Designing a Minibinder for a Histidine-Containing Phosphotransfer Protein

The target is a histidine-containing phosphotransfer protein from Mesangiospermae.

Target sequence: MESDRLQKLYIDFASVVFREGFLDNQYTQLQQLQDESEPKFVLQVGTLFLEDSGKLINGLRSILDQQDVDFEKLDACVRKLMGSSASIGARRVKNVCMAFHNSCKKGSKEGCLKCLQQVAQEYLLVKRKLETLFKLETQILAAGGSVPLLSQ

Starting binder sequence: KKKKKKKKKKKKKVAKQIKRFLKKMKKLAKMVLKKLKDDDDDDDDTVPYPIQFIIRVYKYLKKELLKKAKQ

Predicted complex (target, then binder):
């Protein structure tokens, strides 16, 4: 069956995504909130995460491009990204945000620039993983199947 | 009369859906805050800002529901 094949592809791909730490069990918790009243809830939350995170990363670049870096402003932006990544289960992005916060506390521009490069890289990686997951979820629903609950 | 009755029923359905959605967002906020609290023995007063994202999700999805109801 087409939905069974798509569900297997989804589970197999997601198992790699979880094993490599791109997503954690918070993504599973998000899936548990999805129901018939909002059947694309996870996709919608994830899409907003990607849009917001892209803007936050651009904001981090702008702040770090200033002659005098406002580390309090930078840290506020980092904490927003940390919060949104935690909300979706983007573990690798959250972990870079934790290191970024520590560089902000030290007032280390060099440390913050390194963390900015890392968080931009991790964002692009998790973005591609989420886009693949959302495509498969959409295909499963279109084939009349249900999106499997991912574990671990 | 019939049109007015249908519009009133649709309005009540949307209000119920928004209430259910608000409950989901409160549950999400609770789960995320608990997760961040459990992860946080790193040292300091660092507070990630998940609530701003969660409020944005609520506002966005509520707006989409209201748009649909106007059709």
């Amino acid at each position: 069956m087409e939905s069974d094949r798509l569900q297997k592809l989804y589970i197999d791909f997601a198992s790699v995504v979880f094993r490599e730490g791109f997503l954690d069990n918070q993504y599973t918790q998000l899936q548990q909130l999805q129901d018939e009243s909002e059947p694309k809830f996870v996709l919608q939350v994830g899409t907003l995460f990607l849009e917001d995170s892209g803007k936050l990363i651009n904001g981090l670049r702008s702040i770090l491009d200033q002659q005098d870096v406002d580390f309090e402003k930078l840290d506020a932006c980092v904490r927003k990204l940390m919060g949104s990544s935690a909300s979706i289960g983007a573990r690798r992005v959250k972990n870079v945000c934790m290191a970024f916060h520590n560089s902000c506390k030290k007032g280390s521009k060099e440390g913050c620039l390194k963390c900015l490069q890392q968080v931009a890289q991790e964002y692009l990686l998790v973005k591609r993983k989420l886009e693949t997951l959302f495509k498969l979820e959409t295909q499963i629903l279109a084939a009349g199947g249900s999106v499997p609950l991912l574990s671990q | 009369k019939k049109k007015k009755k249908k519009k009133k029923k649709k309005k009540k359905k949307v209000a119920k859906q928004i209430k259910r959605f608000l409950k989901k967002m409160k549950k999400l906020a609770k789960m995320v805050l608990k997760k961040l609290k459990d992860d946080d023995d790193d040292d300091d007063d660092t507070v990630p800002y998940p609530i701003q994202f969660i409020i944005r999700v609520y506002k966005y999805l509520k707006k989409e529901l209201l748009k649909k109801a106007k059709q």

However plausible they seem, all structures and binding effects here are computed predictions, not measurements.

1. Up, down, or flat: predicted binding with tryptophan in place of the binder's Arg56? Result: Up. The arginine forms a salt bridge with target Asp52 but sits near the like charge of target Lys55. Tryptophan lies against target Asp52 and Leu48, so added nonpolar contact and relief from repulsion probably outweigh the lost bridge. This mutant becomes the incumbent, the best design so far and the base for further swaps.

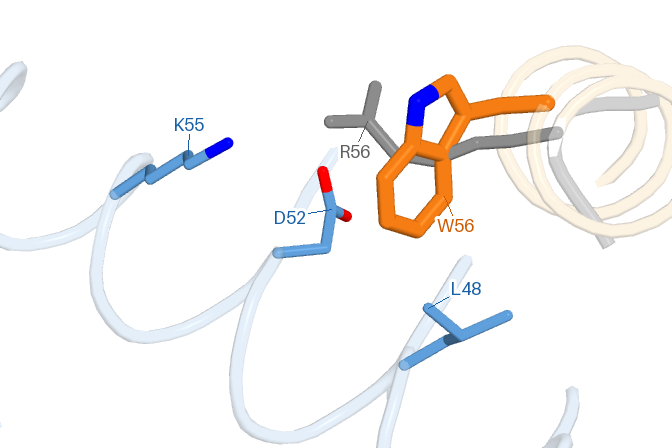
Tryptophan in place of Arg56, with the old side chain gray, the new one orange, and target Leu48, Asp52 and Lys55 blue. Only one of the repeated predictions is pictured each time, with dashes for its possible hydrogen bonds; the description keeps to bonds found in a majority of the models.

2. With alanine in place of binder Val32 and lysine in place of Tyr60, is predicted binding increased, decreased, or unchanged? Result: Decreased. The new residues still meet target Ser87 and Leu48, respectively, but probably cover them less well. Binder Tyr49 also loses its backbone hydrogen bond to target Arg79. Either swap could be responsible, and neither is kept.

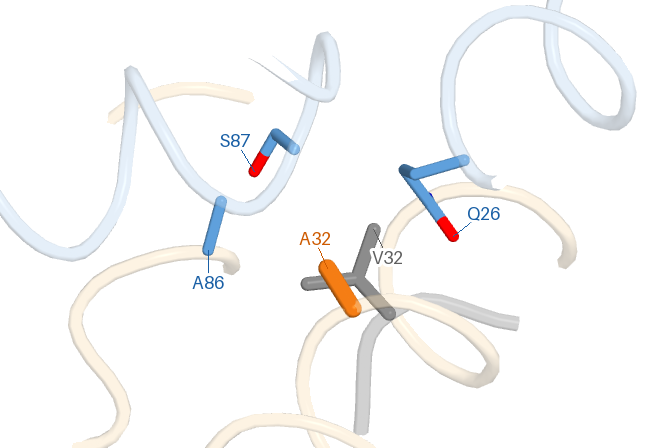
Alanine in place of Val32, with target Gln26, Ala86 and Ser87.

3. Would you expect glutamine in place of binder Met31 and tryptophan in place of Tyr49 to hold the target more firmly than the incumbent does? Result: No, far less firmly in the prediction, which finds no reliable bound arrangement. In the incumbent, Met31 rests on target Gln29 and Leu33, while Tyr49 lies along target Arg79 and Lys80 and hydrogen-bonds to the arginine. A bulkier ring or a more polar position 31 might spoil that fit. Both swaps are dropped.

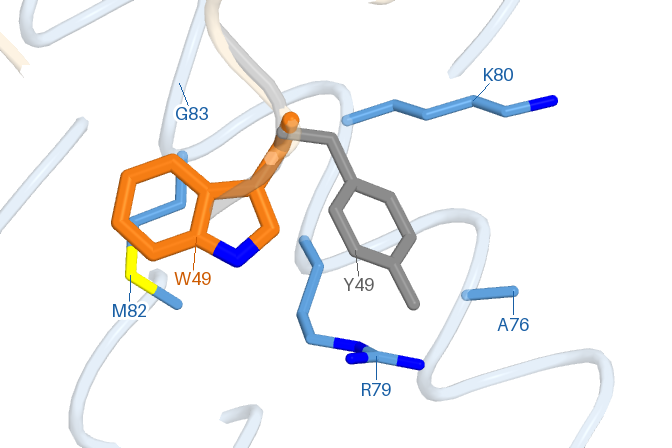
Tryptophan in place of Tyr49, with target Ala76, Arg79, Lys80, Met82 and Gly83.

4. Does the mutant with leucine in place of binder Met31 and asparagine in place of Thr46 show enhanced predicted affinity over the incumbent? Result: Yes, enhanced. Leucine stays on target Gln29 but leaves Leu33. Asparagine gives up threonine's contact with target Met82 and hydrogen-bonds to target His101. That bond may help, as may leucine's lower flexibility, but the effects cannot be separated. Both swaps carry forward.

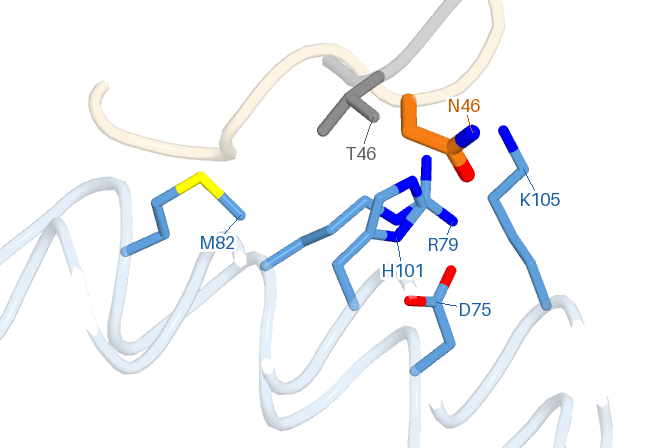
Asparagine in place of Thr46, with target Arg79, Met82 and His101 among its neighbors.

5. Up, down, or flat: modelled binding with glutamine in place of binder Met25 and methionine in place of Leu31? Result: Far down, with no dependable model of the complex. Leu31 contacts target Gln29, as methionine does in earlier designs that dock well. Suspicion therefore falls on losing Met25, whose nonpolar side chain should suit the ring of target Phe41 better than an amide would. The incumbent stays.

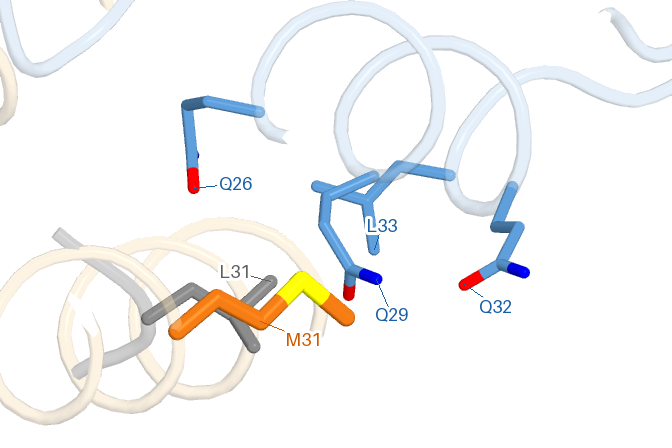
Methionine in place of Leu31, with target Gln26, Gln29, Gln32 and Leu33.

6. How would you classify predicted binding with proline in place of binder Lys27: increased, decreased, or unchanged? Result: Greatly decreased. Lys27 leans on target Leu33 from the binder's first helix, whereas the mutant cannot be placed with confidence. Proline lacks the backbone hydrogen that a helix needs, so it probably distorts this whole stretch of the interface. The swap is discarded.

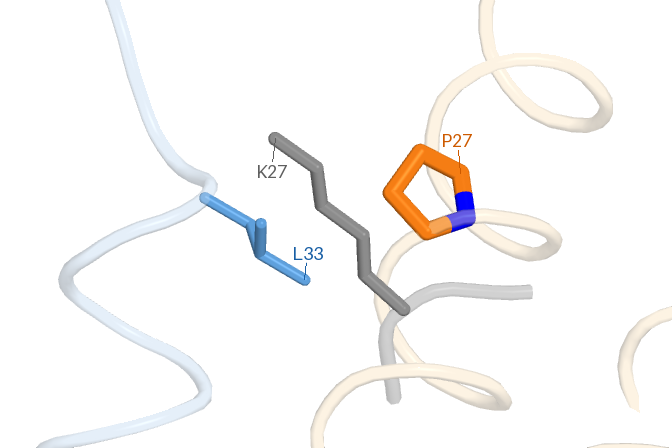
Proline in place of Lys27, with target Leu33.

7. With phenylalanine in place of binder Leu31 and alanine in place of Val57, do you think the target is held more firmly than by the incumbent? Result: No, the predicted hold is far weaker. Phenylalanine keeps target Gln29 and reaches Gln26, which binder Lys35 now leaves, suggesting crowding. On the second helix, alanine hardly reaches target Leu48, where valine sits snugly. Hydrogen bonds to target His101 and the Arg79 backbone also disappear. Both swaps may contribute, and neither survives.

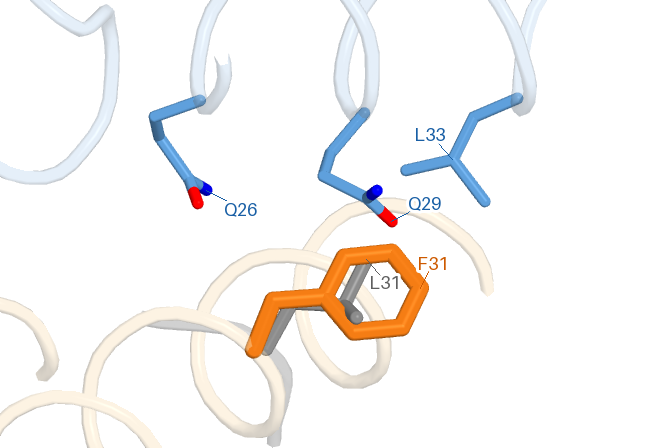
Phenylalanine in place of Leu31, with target Gln26, Gln29 and Leu33.

8. Does isoleucine in place of binder Leu36 enhance computed affinity over the incumbent? Result: No, it is comparable. Leucine touches target Ala86, while isoleucine finds no lasting partner. Elsewhere, binder Phe21 gains contact with target Glu38. The Ala86 contact seems either minor or easily offset, and the incumbent retains Leu36.

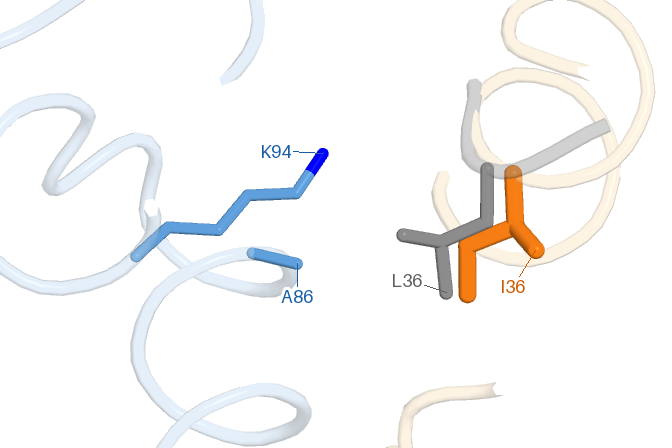
Isoleucine in place of Leu36, with target Ala86 and Lys94.

9. Up, down, or flat: predicted binding with arginine in place of binder Leu28 and methionine in place of Asp39? Result: Sharply down, and no trustworthy docking emerges. Leu28 nestles against target Leu30 and Leu33, a greasy patch likely to reject a charge. Methionine, meanwhile, cannot reproduce the salt bridge from Asp39 to target Lys94. Either loss could matter, and the incumbent stands.

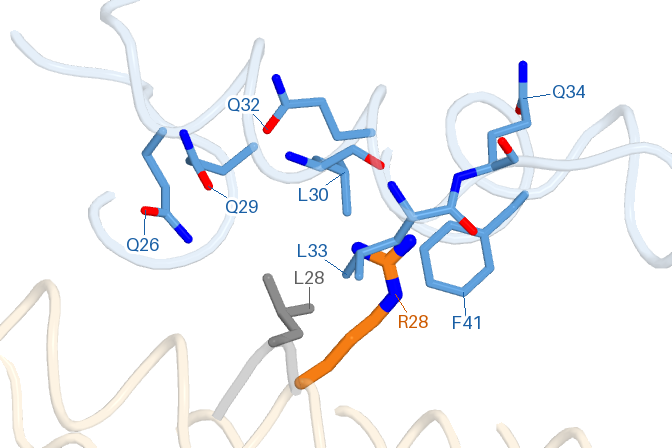
Arginine in place of Leu28, with the mutant laid onto the earlier design's pose near target Leu30, Leu33 and Phe41.

10. Is modelled binding increased, decreased, or unchanged with glutamate in place of binder Gln17 and methionine in place of Leu61? Result: Unchanged, or nearly so. Gln17 only grazes target Ser37 and Glu38, so little seems lost when glutamate makes no stable contact. Methionine, nonpolar like leucine, covers the same target residues, Gln44 and Leu48. Neither swap is adopted.

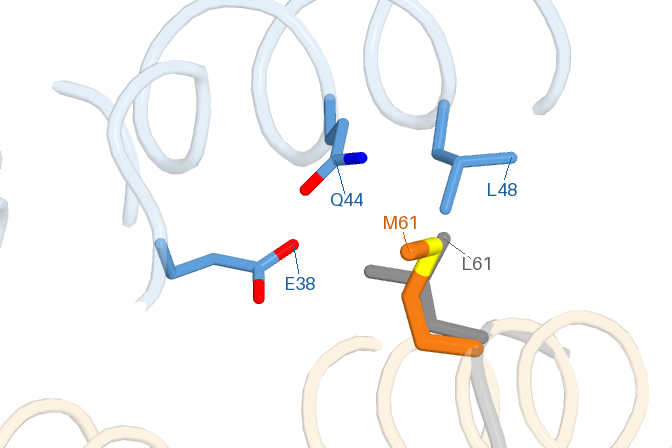
Methionine in place of Leu61, with target Glu38, Gln44 and Leu48.

11. What is your guess: do glutamate in place of binder Leu28 and aspartate in place of Gln52 leave the target more firmly bound than the incumbent does? Result: No, far less firmly by prediction, with no convincing bound structure. Gln52 merely brushes target Lys80, whereas Leu28 sits against target Leu30 and Leu33. Charges of both signs at position 28 have now accompanied large losses, suggesting a need for a hydrophobic residue, although neither is tested alone. The incumbent remains.

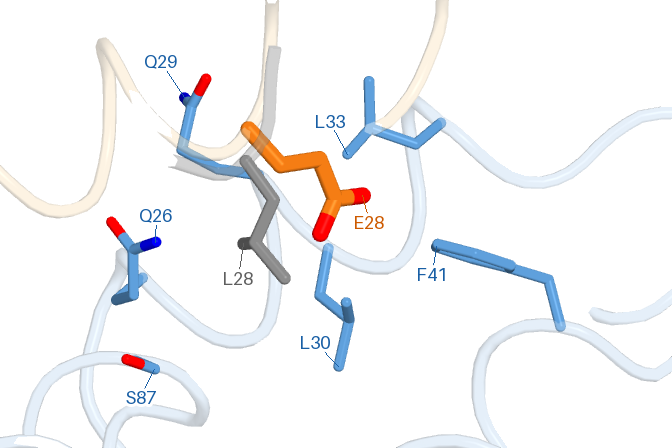
Glutamate in place of Leu28, with the mutant laid onto the earlier design's pose near target Leu30, Leu33 and Phe41.

12. Does the mutant with alanine in place of binder Pro50 and lysine in place of Leu61 show enhanced predicted affinity over the incumbent? Result: Yes, enhanced. Alanine fits against target Gly83 as proline does, and may give the second helix more freedom to settle. Lysine trades packing against target Gln44 and Leu48 for a hydrogen bond to Gln44. Either could explain the gain, which comes even though binder Asn46 lets go of target His101. Both swaps enter the incumbent.

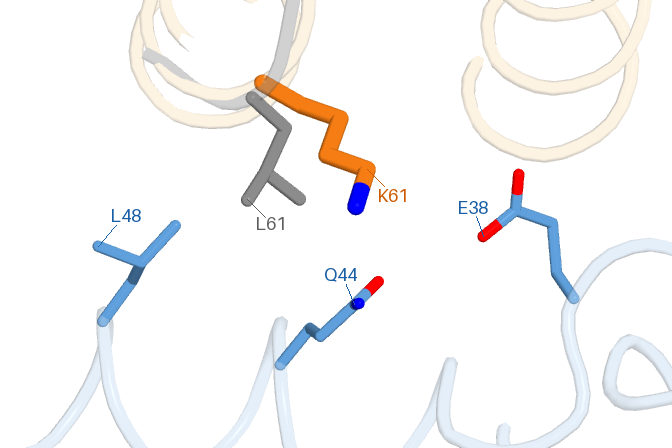
Lysine in place of Leu61, with target Glu38, Gln44 and Leu48.

13. Up, down, or flat: computed binding with threonine in place of binder Lys5 and valine in place of Lys12? Result: Flat. Both positions lie early in the first helix and have no persistent contact with the target before or after, which probably explains the indifference. The lysines stay.

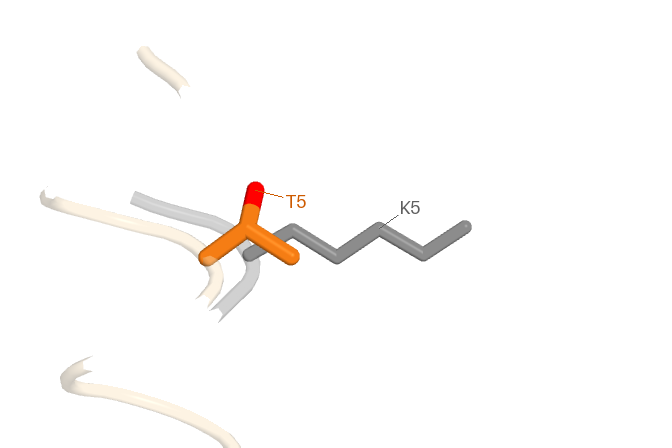
Threonine in place of Lys5, with no target residue close enough to draw.

14. Would you class predicted binding as increased, decreased, or unchanged with arginine in place of binder Gln17? Result: Essentially unchanged. Glutamine scarcely reaches target Glu38, while arginine forms a salt bridge with it. Charge pairs at an interface's edge often earn little because water competes for them, and binder Phe53 also loses contact with target Val45. The incumbent keeps Gln17.

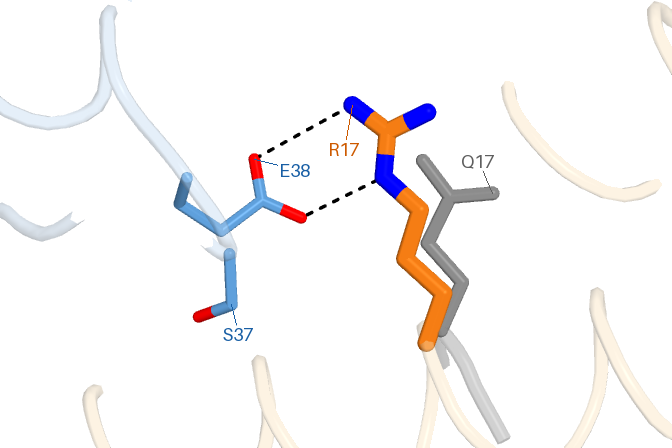
Arginine in place of Gln17, with target Ser37 and Glu38.

15. Do you suppose lysine in place of binder Asp45 grips the target more firmly than the incumbent does? Result: No, about as firmly in the model. Reversing a charge near target Arg79 could in principle turn attraction into repulsion, but both side chains only skim that residue, apparently too lightly to matter. The swap is not kept.

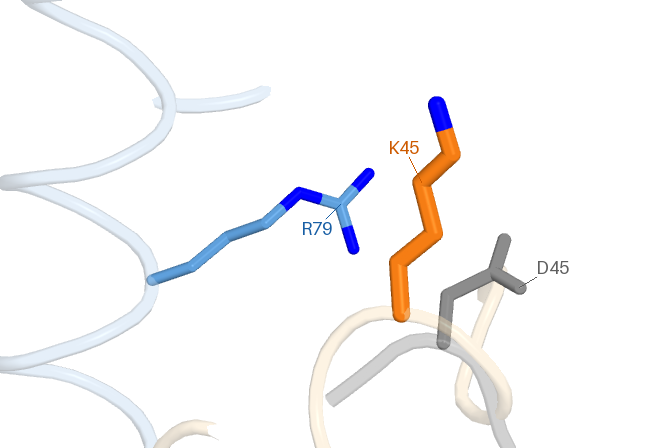
Lysine in place of Asp45, with target Arg79.

16. Do serine in place of binder Leu31 and histidine in place of Lys35 enhance predicted affinity over the incumbent? Result: No, it is comparable. Serine maintains contact with target Gln29 and adds a hydrogen bond to Gln26. Histidine replaces the salt bridge to target Asp24 with a hydrogen bond, staying on target Gln26 but leaving Ala86. This polar patch seems to accept different partners, though a gain could be masking a loss. The incumbent holds.

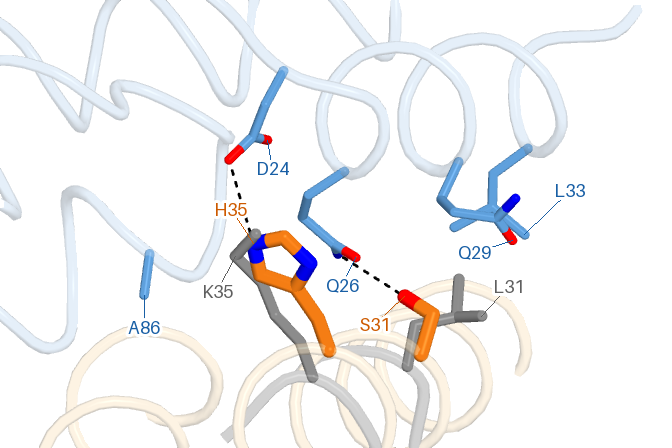
Histidine in place of Lys35 and serine in place of Leu31, with target Asp24, Gln26, Gln29, Leu33 and Ala86.

17. Up, down, or flat: expected binding with lysine in place of binder Asp43 and glutamate in place of Gln52? Result: Flat. Position 43 has no regular target partner in either form. Glutamate turns a faint touch on target Lys80 into a salt bridge, and binder Asp44 and Asn46 gain hydrogen bonds to target His101 and Arg79, respectively. These contacts do not explain the lack of improvement. Neither swap goes forward.

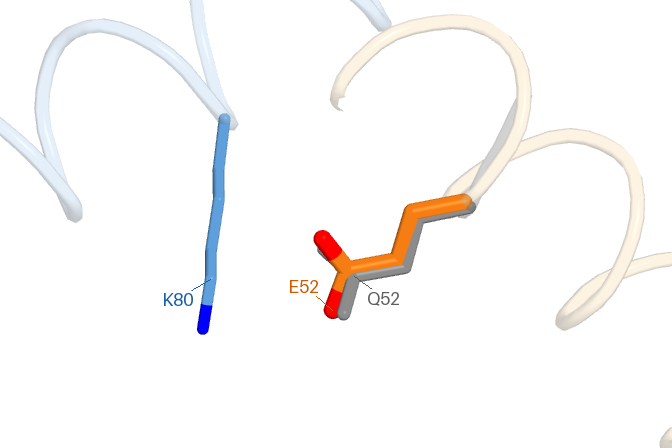
Glutamate in place of Gln52, with target Lys80.

18. With glutamine in place of both Phe53 and Ile54 in the binder, is predicted binding increased, decreased, or unchanged? Result: Greatly decreased. Phe53 lodges among target Val45, Phe49, Ser84 and Ser87, while Ile54 just grazes Ser87. Neither glutamine holds a contact, and the binder shifts, taking its Trp56 and Tyr60 off target Leu48 and its Lys61 off target Gln44. Losing the aromatic anchor is the likelier cause, though Ile54 may also support the fold. Both swaps are rejected.

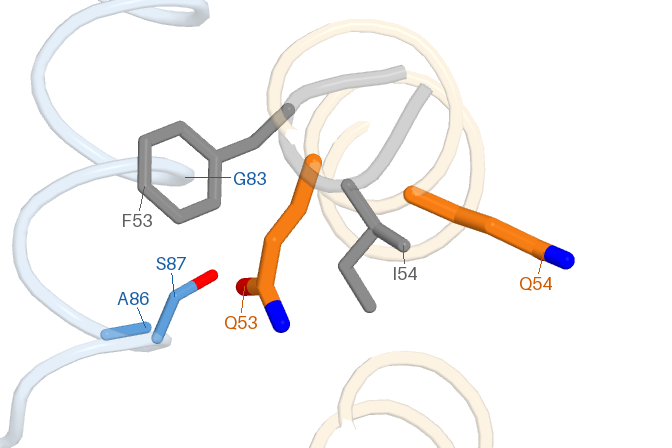
Glutamine in place of Phe53 and Ile54, with the old binder laid onto the new pose beside target Gly83, Ala86 and Ser87.

19. In your view, does alanine in place of binder Val57 leave the target more firmly bound than the incumbent does? Result: No, less firmly, as modelled. Valine presses on target Leu48, which alanine can hardly reach. Binder Lys61 also loses its hydrogen bond to target Gln44. Tested alone, this swap suggests that valine's bulk matters, and it may account for part of the larger drop in mutant 7. Val57 stays.

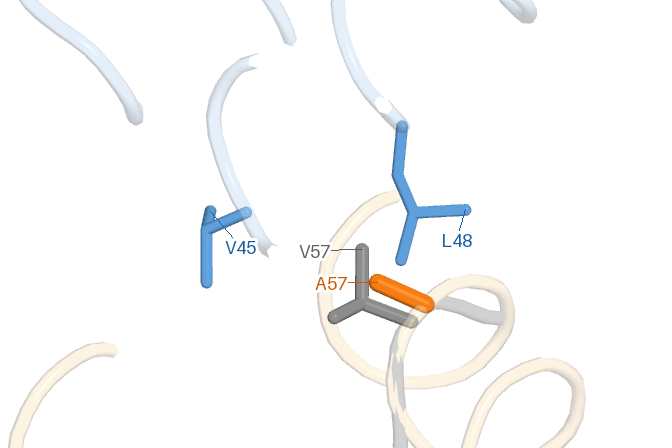
Alanine in place of Val57, with target Val45 and Leu48.

The best design overall is mutant 12, predicted to bind far better than the start, with a confidently modelled interface. It carries leucine in place of Met31, asparagine in place of Thr46, alanine in place of Pro50, tryptophan in place of Arg56 and lysine in place of Leu61.

Final binder sequence: KKKKKKKKKKKKKVAKQIKRFLKKMKKLAKLVLKKLKDDDDDDDDNVPYAIQFIIWVYKYKKKELLKKAKQ

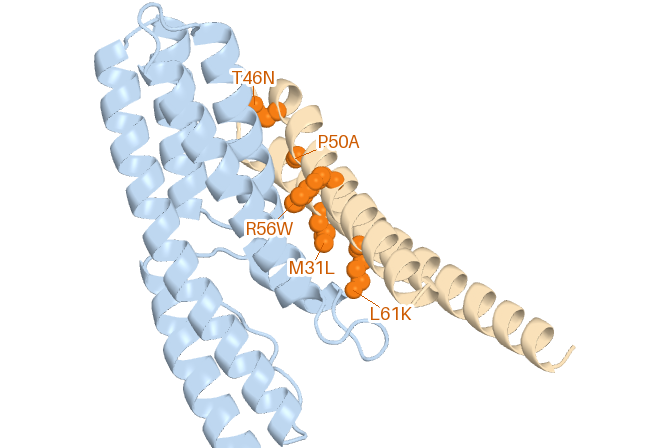
The whole final complex, with the target pale blue, the binder pale orange, and side chains that differ from the start as orange spheres.

For this target, the predictions favor nonpolar side chains presented by two helices. On the binder's second helix, they favor an aromatic ring at 53 against target Val45 and Phe49, with Trp56, Val57 and Tyr60 gathered around target Leu48. The evidence is cleanest for tryptophan over arginine at 56 and valine over alanine at 57, since those swaps are tested alone. On the first helix, paired swaps point to hydrophobic residues at 25, against target Phe41, and at 28, against target Leu30 and Leu33.

Around this core, the favored binder has tyrosine at 49 along target Arg79 and Lys80, a small residue at 50 over target Gly83, and lysine at 61 hydrogen-bonded to target Gln44. Binder position 31 carries leucine, but methionine and serine also appear in designs that dock well.

The predictions argue against proline within the first helix's contact stretch, against shrinking binder Val57, and, less directly, against polar or charged residues at binder positions 25, 28 and 53. Extra salt bridges at the rim and swaps away from the interface bring no clear predicted gain, so preserving the hydrophobic contacts comes first.